Interviewer: The target is a methyltransferase from Sphingobium sp. LB126, possibly a single domain of it: MPAGTVHVDFTEETGPECFAERLGEDAERLRGRRFAVINVWRPINGPMRDHPLALCDARTVEPKDLMVSRSISRTNDKGLRTADGKITAGEIYSVAFNPAHKWYYVPDMMPDEALLLKNYDSRRDGVARFSPHSAFADPTTPADALPRASIEVRTLAVW

The starting design is a 64-residue minibinder: SEIEEFLRQALEWISRLMNVNDPEEVRLQLSGDDDDRSRRRVRRNSRGKYIFLDLSISRSRRRR

A model of the two together, with the target as the first chain:
């Protein structure tokens, strides 16, 4: 169902790198703790009808569906252009098509609703660890729909 | 503000997901260009759990 690029923001490699980067000096003290990277996303204007966000039930995603993708950018990992023009490399998972994937979205999503997107979880006991997501072109979008606008916070949770 | 409320809501939702019994022991820590003034507020609760937040605001420029 999604028409855009289907992805998870972190990989097995970049999830732990996020932990180390965010915790800085505290990383050694907290090493070994379970951690997860979870984004909270919502529209700024509603109802959201222009390229709403879809997410995939992580329980339907197989490891073979996750393909490492590297990007090179003149922006930092916050999307801001670097002051010195330095090129940065990012690594995410791209998600291969699998007809078993179950996709969901919130029709006419309002700003008082939110989606939680798990981009990495260090726990490996069968919990969902990676939730694919993508904006998609909804064929029912009215011609006068407001342009897509959203707010998102990335969280690093450490147990 | 609207942003402050969003961040507070996000903290509450993530705390519940982490099964934190006392969410007042978890503090917001923002990151960004003025990160040194975000007053990194990492509080150890009864289990030492932590939440760090990176805010971004996005407007789509791509219509299909």
């Amino acid at each position: 169902m999604p028409a855009g690029t289907v992805h998870v923001d972190f990989t097995e490699e970049t999830g732990p790198e996020c932990f180390a980067e965010r915790l800085g000096e505290d990383a050694e003290r907290l090493r070994g703790r379970r951690f997860a990277v979870i984004n909270v996303w919502r529209p700024i204007n509603g109802p959201m009808r222009d390229h709403p966000l879809a997410l995939c039930d992580a329980r339907t995603v197989e490891p073979k569906d996750l393909m490492v993708s590297r990007s090179i950018s003149r922006t930092n990992d916050k999307g801001l252009r670097t002051a010195d023009g330095k090129i940065t490399a990012g690594e995410i998972y791209s998600v291969a098509f699998n007809p078993a994937h179950k996709w969901y979205y919130v029709p006419d999503m309002m700003p008082d609703e939110a989606l939680l997107l798990k981009n990495y979880d260090s726990r490996r006991d069968g919990v969902a660890r990676f939730s694919p997501h993508s904006a998609f072109a909804d064929p029912t979008t009215p011609a006068d729909a407001l342009p897509r606008a959203s707010i998102e916070v990335r969280t690093l949770a450490v147990w | 503000s609207e942003i402050e409320e969003f961040l507070r809501q996000a903290l509450e939702w993530i705390s519940r997901l982490m099964n934190v019994n006392d969410p007042e022991e978890v503090r917001l820590q923002l990151s960004g260009d003025d990160d040194d003034r975000s007053r990194r507020r990492v509080r150890r609760n009864s289990r030492g759990k932590y939440i760090f937040l990176d805010l971004s605001i996005s407007r789509s420029r791509r219509r299909r």

Where does it sit?

Designer: Its second strand pairs with the target strand running from S150 to V158, while its helix covers a mostly hydrophobic patch including target I38, V40 and V153. Every structure and outcome here is computed, with no experimental check. Each mutant is compared with the template, the best design so far.

Interviewer: Is F6E/R63H a gain or a loss for binding?

Designer: A predicted loss. Binder F6 nestles among target V40, R42, I151, E152 and V153, whereas binder R63 only grazes target R148. The mutant cannot be placed reliably, but a charge in that largely nonpolar pocket is the likelier culprit.

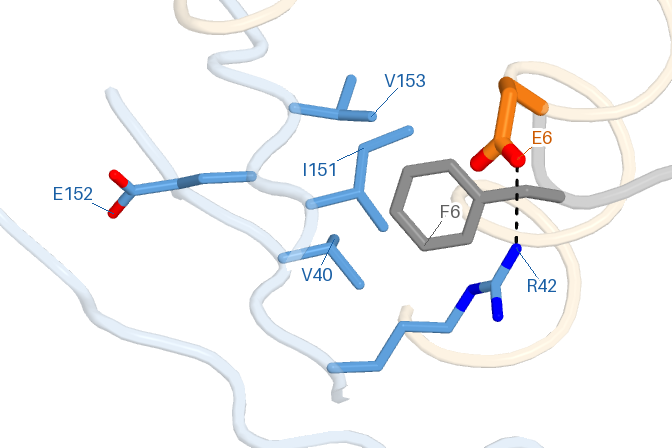
F6E, with the old side chain gray, the new one orange, and target V40, R42, I151 and V153 blue. Each close-up shows one of several predicted models, with close polar atoms joined by dashes; the text goes by what most predictions agree on, which may be fewer bonds.

Interviewer: Does M18Y/R44T/S58T gain or lose affinity?

Designer: It loses predicted affinity. In the template, M18 rests on target A157, V158 and W159, R44 lies near target arginines, and S58 pairs with target S150. Tyrosine might fit poorly at position 18, but without a dependable mutant structure the cause stays open.

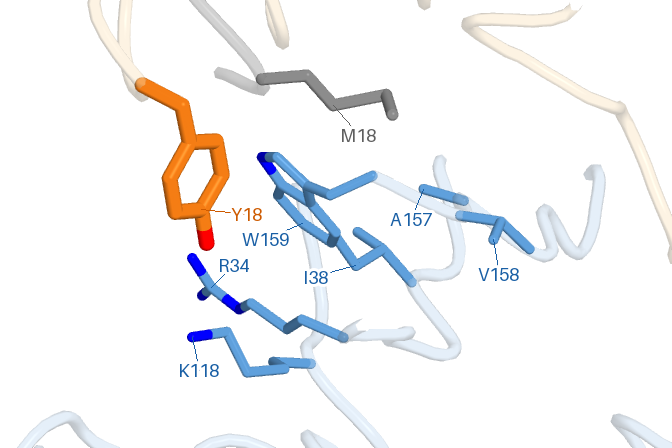
M18Y laid onto the earlier pose, with target I38, A157, V158 and W159.

Interviewer: Does E2D/R63Y bind better or worse than the template?

Designer: About the same, as modelled. The shorter aspartate gives up a salt bridge to target R42, tyrosine only brushes target R148, as arginine does, and binder S60 loses its backbone bond there. Neither lost link appears essential.

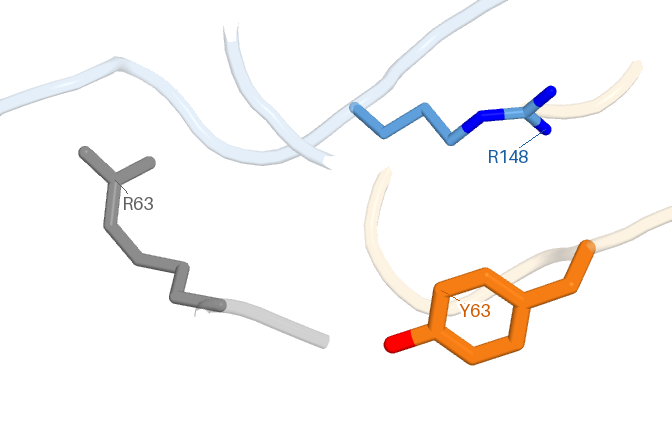
R63Y beside target R148, with the old binder laid onto the new pose.

Interviewer: Which way does binding move with A10D/F52L/D54E?

Designer: Downward, in the prediction, with no trustworthy pose. Binder A10 normally touches target V40, F52 covers target L23 and L156, and D54 forms a salt bridge with target R22. Burying aspartate against valine is plausibly costly, though the other edits may contribute.

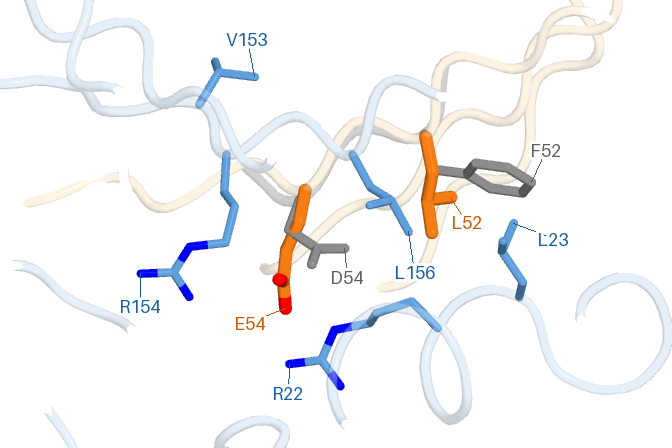
F52L and D54E with target R22, L23, R154 and L156.

Interviewer: Does F52Y/D54E make the binder stickier?

Designer: No, it is predicted to be about equally sticky. The pose shifts, and the ring at binder position 52 trades target L23 and L156 for R22. Glutamate keeps the salt bridge to that arginine, and both positions keep their backbone bonds, perhaps explaining the tolerance.

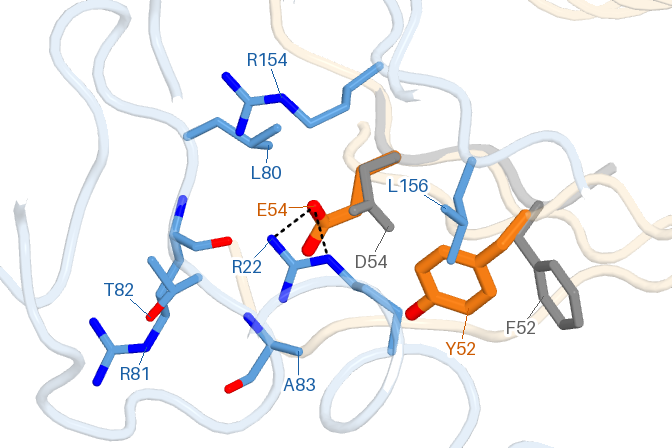
F52Y and D54E with target R22, R154 and L156.

Interviewer: Is Y50A/D54E a gain or a loss?

Designer: Seemingly a wash, by the prediction. Alanine gives up tyrosine's hydrogen bond to target R29 and its packing against target L30 and V158. The backbone bond to V158 survives, as does position 54's salt bridge, so the ring looks dispensable in this setting.

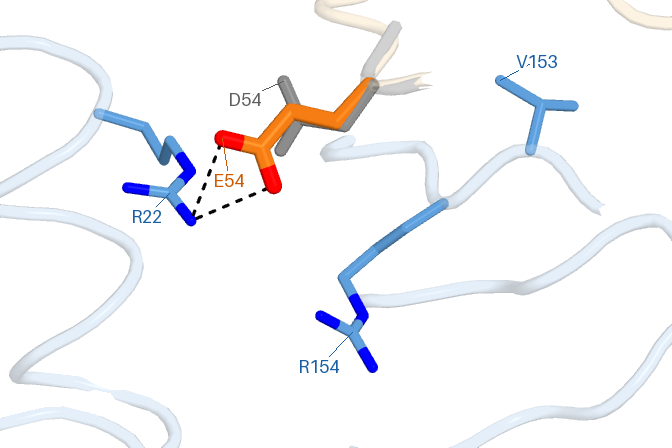
D54E with target R22, V153 and R154.

Interviewer: What happens to affinity with F6V/A10L?

Designer: Predicted affinity falls sharply, and no convincing pose emerges. Both original residues touch target V40. Valine probably cannot fill the phenylalanine's pocket, and leucine may be too large for position 10, but the two effects cannot be separated.

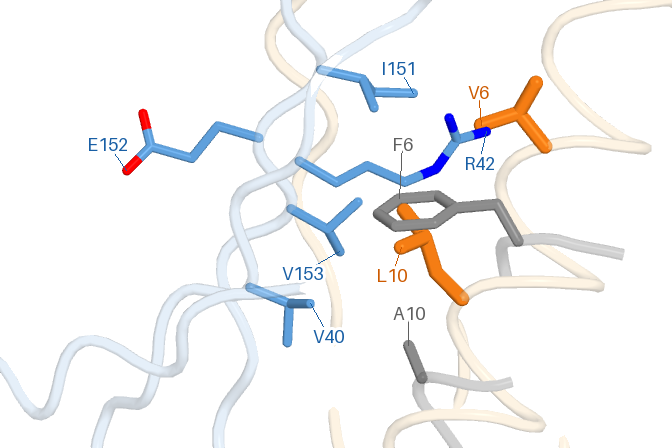
F6V and A10L with target V40, R42, I151 and V153.

Interviewer: Is I14V/S31F/R64W better or worse?

Designer: Neither; computed binding is about the same. Binder V14 keeps target I38 and T155 but loses V40. The new F31 reaches target R22, and W64 adds target A3 and A135 to the existing H51 contact. Touching more surface brings no net benefit here.

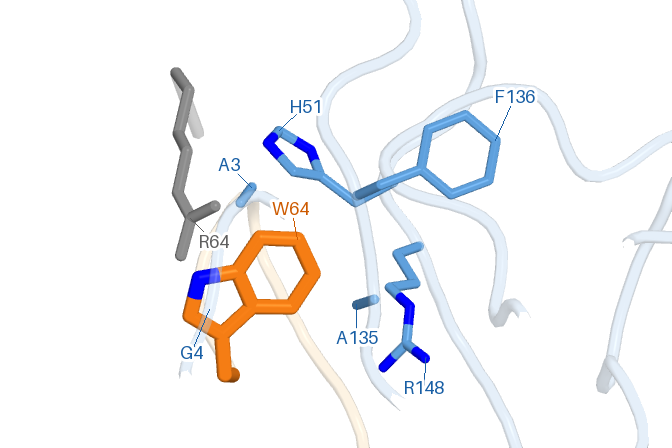
R64W with target A3, H51 and A135, the old binder laid onto the new pose.

Interviewer: In which direction does A10D/L17D/K49T take binding?

Designer: Steeply downward, as predicted without any reliable placement. The original residues lean on target V40, L116 and W159, respectively. Two carboxylates facing hydrophobic surface would probably shed water with little compensation.

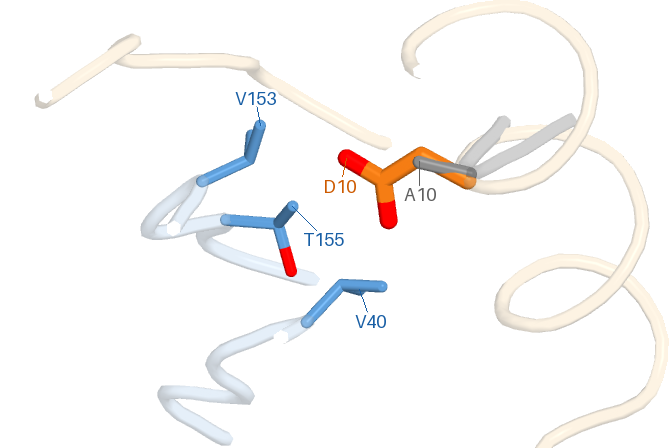
A10D with target V40, V153 and T155.

Interviewer: Is N21D/S31D/R43Y stickier?

Designer: Yes, it is predicted to be stickier, and it becomes the template. None of these positions touches the target steadily, before or after. Elsewhere, binder I14 takes over target L116 from binder W13, R59 meets target I44, and binder R44 and Y50 lose their contacts with target R29. Reduced positive charge might suit this arginine-rich site, but the contacts offer no clear explanation.

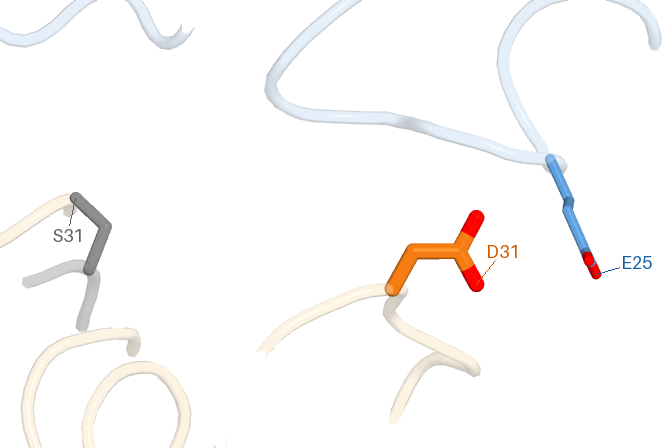
S31D with target E25, the old binder laid onto the new pose.

Interviewer: Against that template, is R27Y/Y50R a gain or a loss?

Designer: A large predicted loss, leaving the pose uncertain. Binder R27 has no lasting contact, while Y50 lies against target L30 and V158. Since an earlier mutant tolerates alanine at 50, repulsion from target R29 and R33 seems likelier than the missing ring alone.

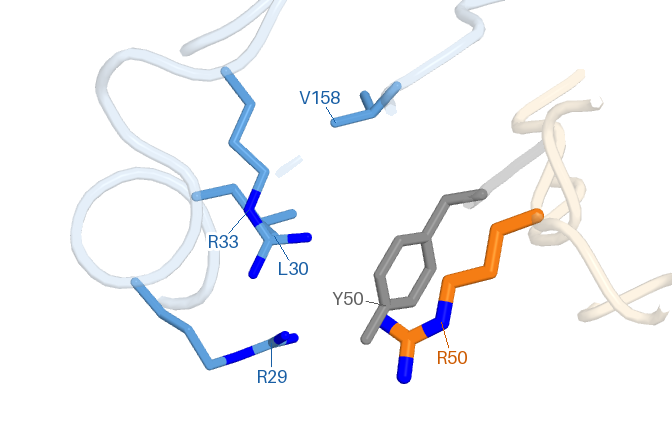
Y50R with target R29, L30, R33 and V158.

Interviewer: Does I14T/R64Y lose or gain affinity?

Designer: It loses computed affinity. Binder I14 presses against target I38, V40, L116 and T155, whereas the smaller, polar threonine only skims that area. Binder Y64 picks up target H51, apparently too little to offset the looser helix packing.

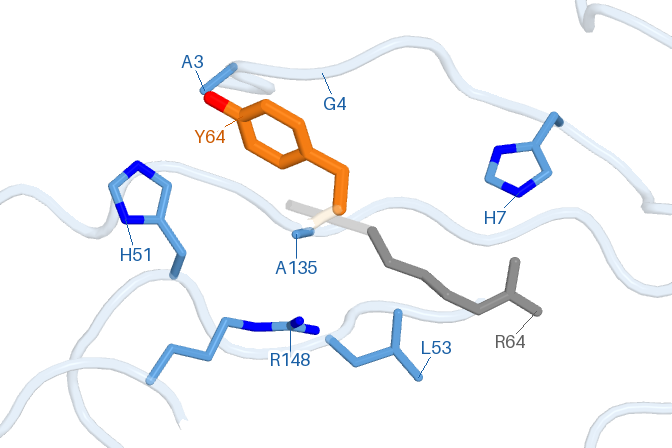
R64Y with target A3, H51, A135 and R148.

Interviewer: Does R8D/M18I bind better or worse?

Designer: Better; predicted binding improves, and both edits join the template. Position 8 stays out of steady contact. Binder I18 retains target A157 and W159 but not V158, and binder Y50 regains its hydrogen bond to target R29. The less flexible isoleucine or the changed charge could help; neither is tested alone.

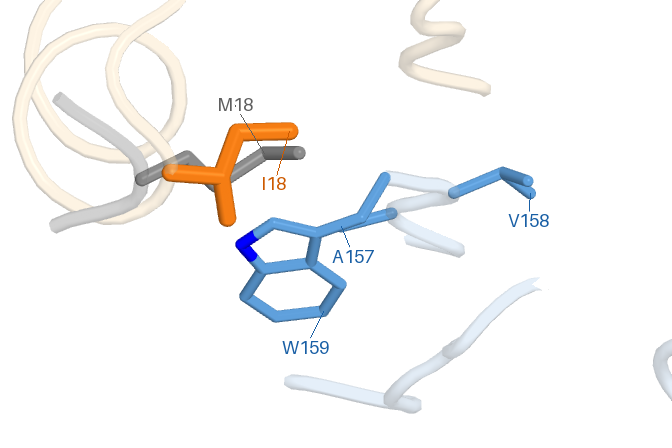
M18I with target A157, V158 and W159.

Interviewer: Which way does L17I/I18L/L53W move binding?

Designer: Far downward, in the prediction. Yet binder I17 makes firmer contact with target I38 and L116 and adds W159, L18 keeps isoleucine's partners, and W53 touches target V153 as well as T155. These contacts don't explain the drop, though tryptophan's bulk might strain the fit.

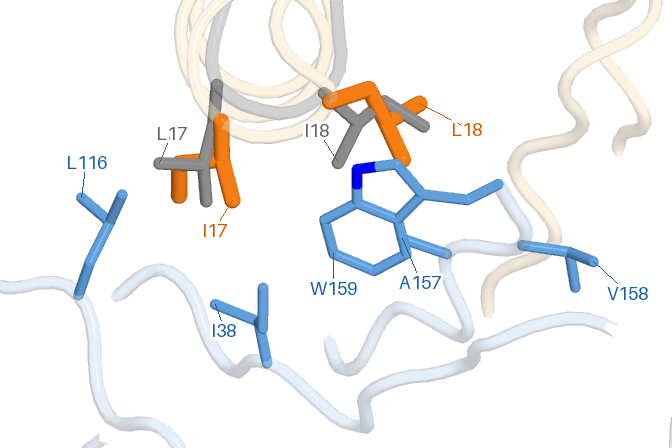
L17I and I18L with target I38, L116, A157 and W159.

Interviewer: Does A10V/K49Q/D54T make it stickier?

Designer: Yes, much stickier as modelled, so all three edits carry forward. Binder V10 reaches target V153 as well as V40, and Q49 stays against target W159. Binder T54 loses the salt bridge to target R22 but keeps its backbone bond to target R154. Meanwhile, binder Y50 switches its hydrogen bond from target R29 to D26 and gains target L23. Valine may fill a gap, and threonine generally favors strands, but the credit belongs to the set.

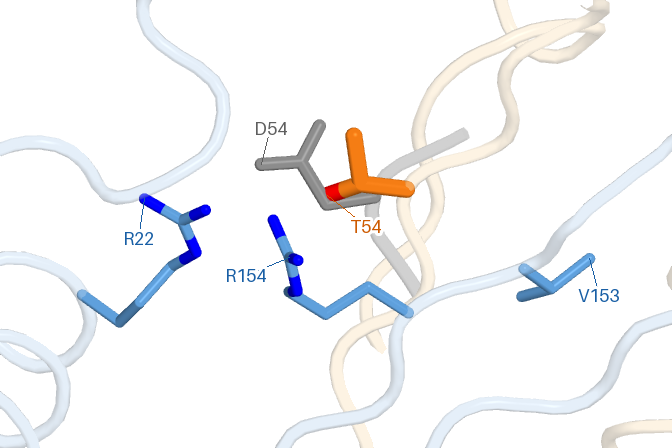
D54T with target R22, V153 and R154.

Interviewer: Is Y50I/L53I a gain or a loss?

Designer: A loss, the prediction suggests. Binder I50 keeps target L30 and V158 but loses L23 and the D26 hydrogen bond. Binder I53 keeps target V153 but loses T155. Given the earlier tolerance of alanine at 50, either position 53 matters here or the tyrosine has become more valuable in this template.

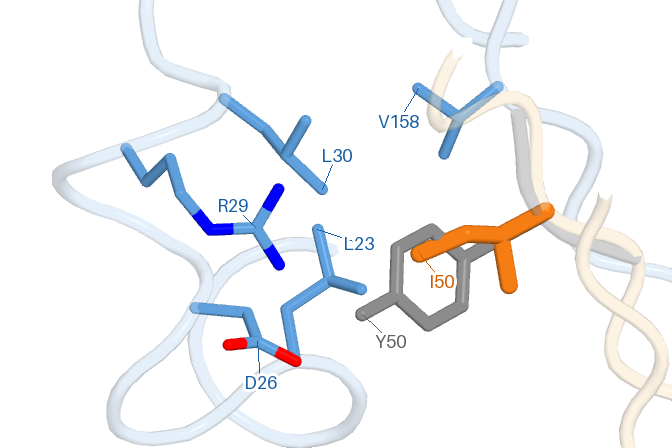
Y50I with target L23, D26, L30 and V158.

Interviewer: Does I18N/R59W/R62F gain or lose affinity?

Designer: It loses a great deal of predicted affinity, and the pose shifts. Binder N18 holds target W159 but loses A157, W59 settles against target A149, and position 62 moves from target P147 to H51. Binder Y50 also lets go of target L23 and D26. A polar amide may suit position 18 poorly, although the new aromatics could also displace the binder.

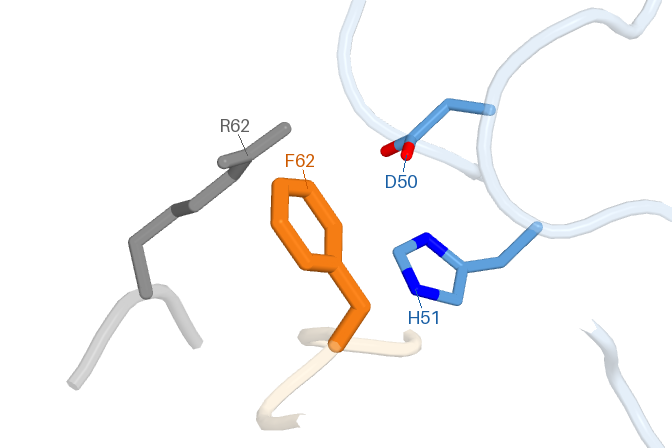
R62F with target D50 and H51, the old binder laid onto the new pose.

Interviewer: Which design comes out best overall?

Designer: The one carrying R8D/A10V/M18I/N21D/S31D/R43Y/K49Q/D54T, predicted to bind far better than the start, with a confidently modelled interface: SEIEEFLDQVLEWISRLINVDDPEEVRLQLDGDDDDRSRRRVYRNSRGQYIFLTLSISRSRRRR

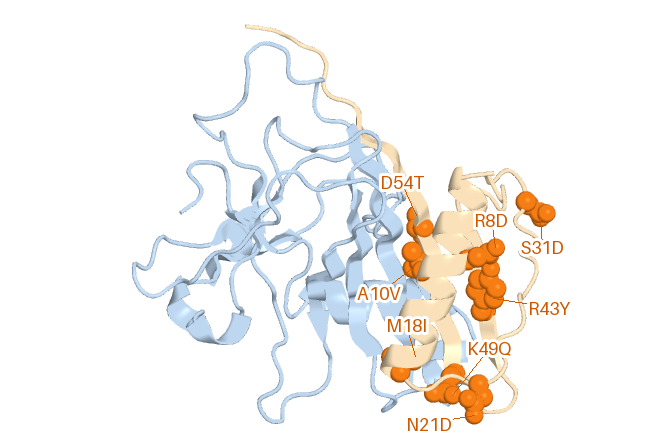
The final complex, with the target pale blue, the binder pale orange, and side chains that differ from the start as orange spheres.

Interviewer: What does this target want from a binder?

Designer: The predictions favor a paired strand backed by a hydrophobic helix face. Binder positions 50, 52, 54, 56 and 58 make backbone bonds to target V158, L156, R154, E152 and S150, respectively. The best design has tyrosine at 50 reaching target D26, an aromatic at 52, leucine at 53 and threonine at 54, where a salt bridge appears unnecessary.

On the helix, they favor phenylalanine at 6 and valine at 10 over target V40 and V153, with binder W13 alongside. Isoleucine suits position 14, against target I38 and T155, and position 18, against target A157 and W159.

They disfavor charged or polar replacements on that face, a smaller residue at 6, arginine at 50 and probably extra bulk at 53. Aromatics added to the binder's tail show no benefit. Because every mutant combines edits, these preferences for individual positions remain inferences.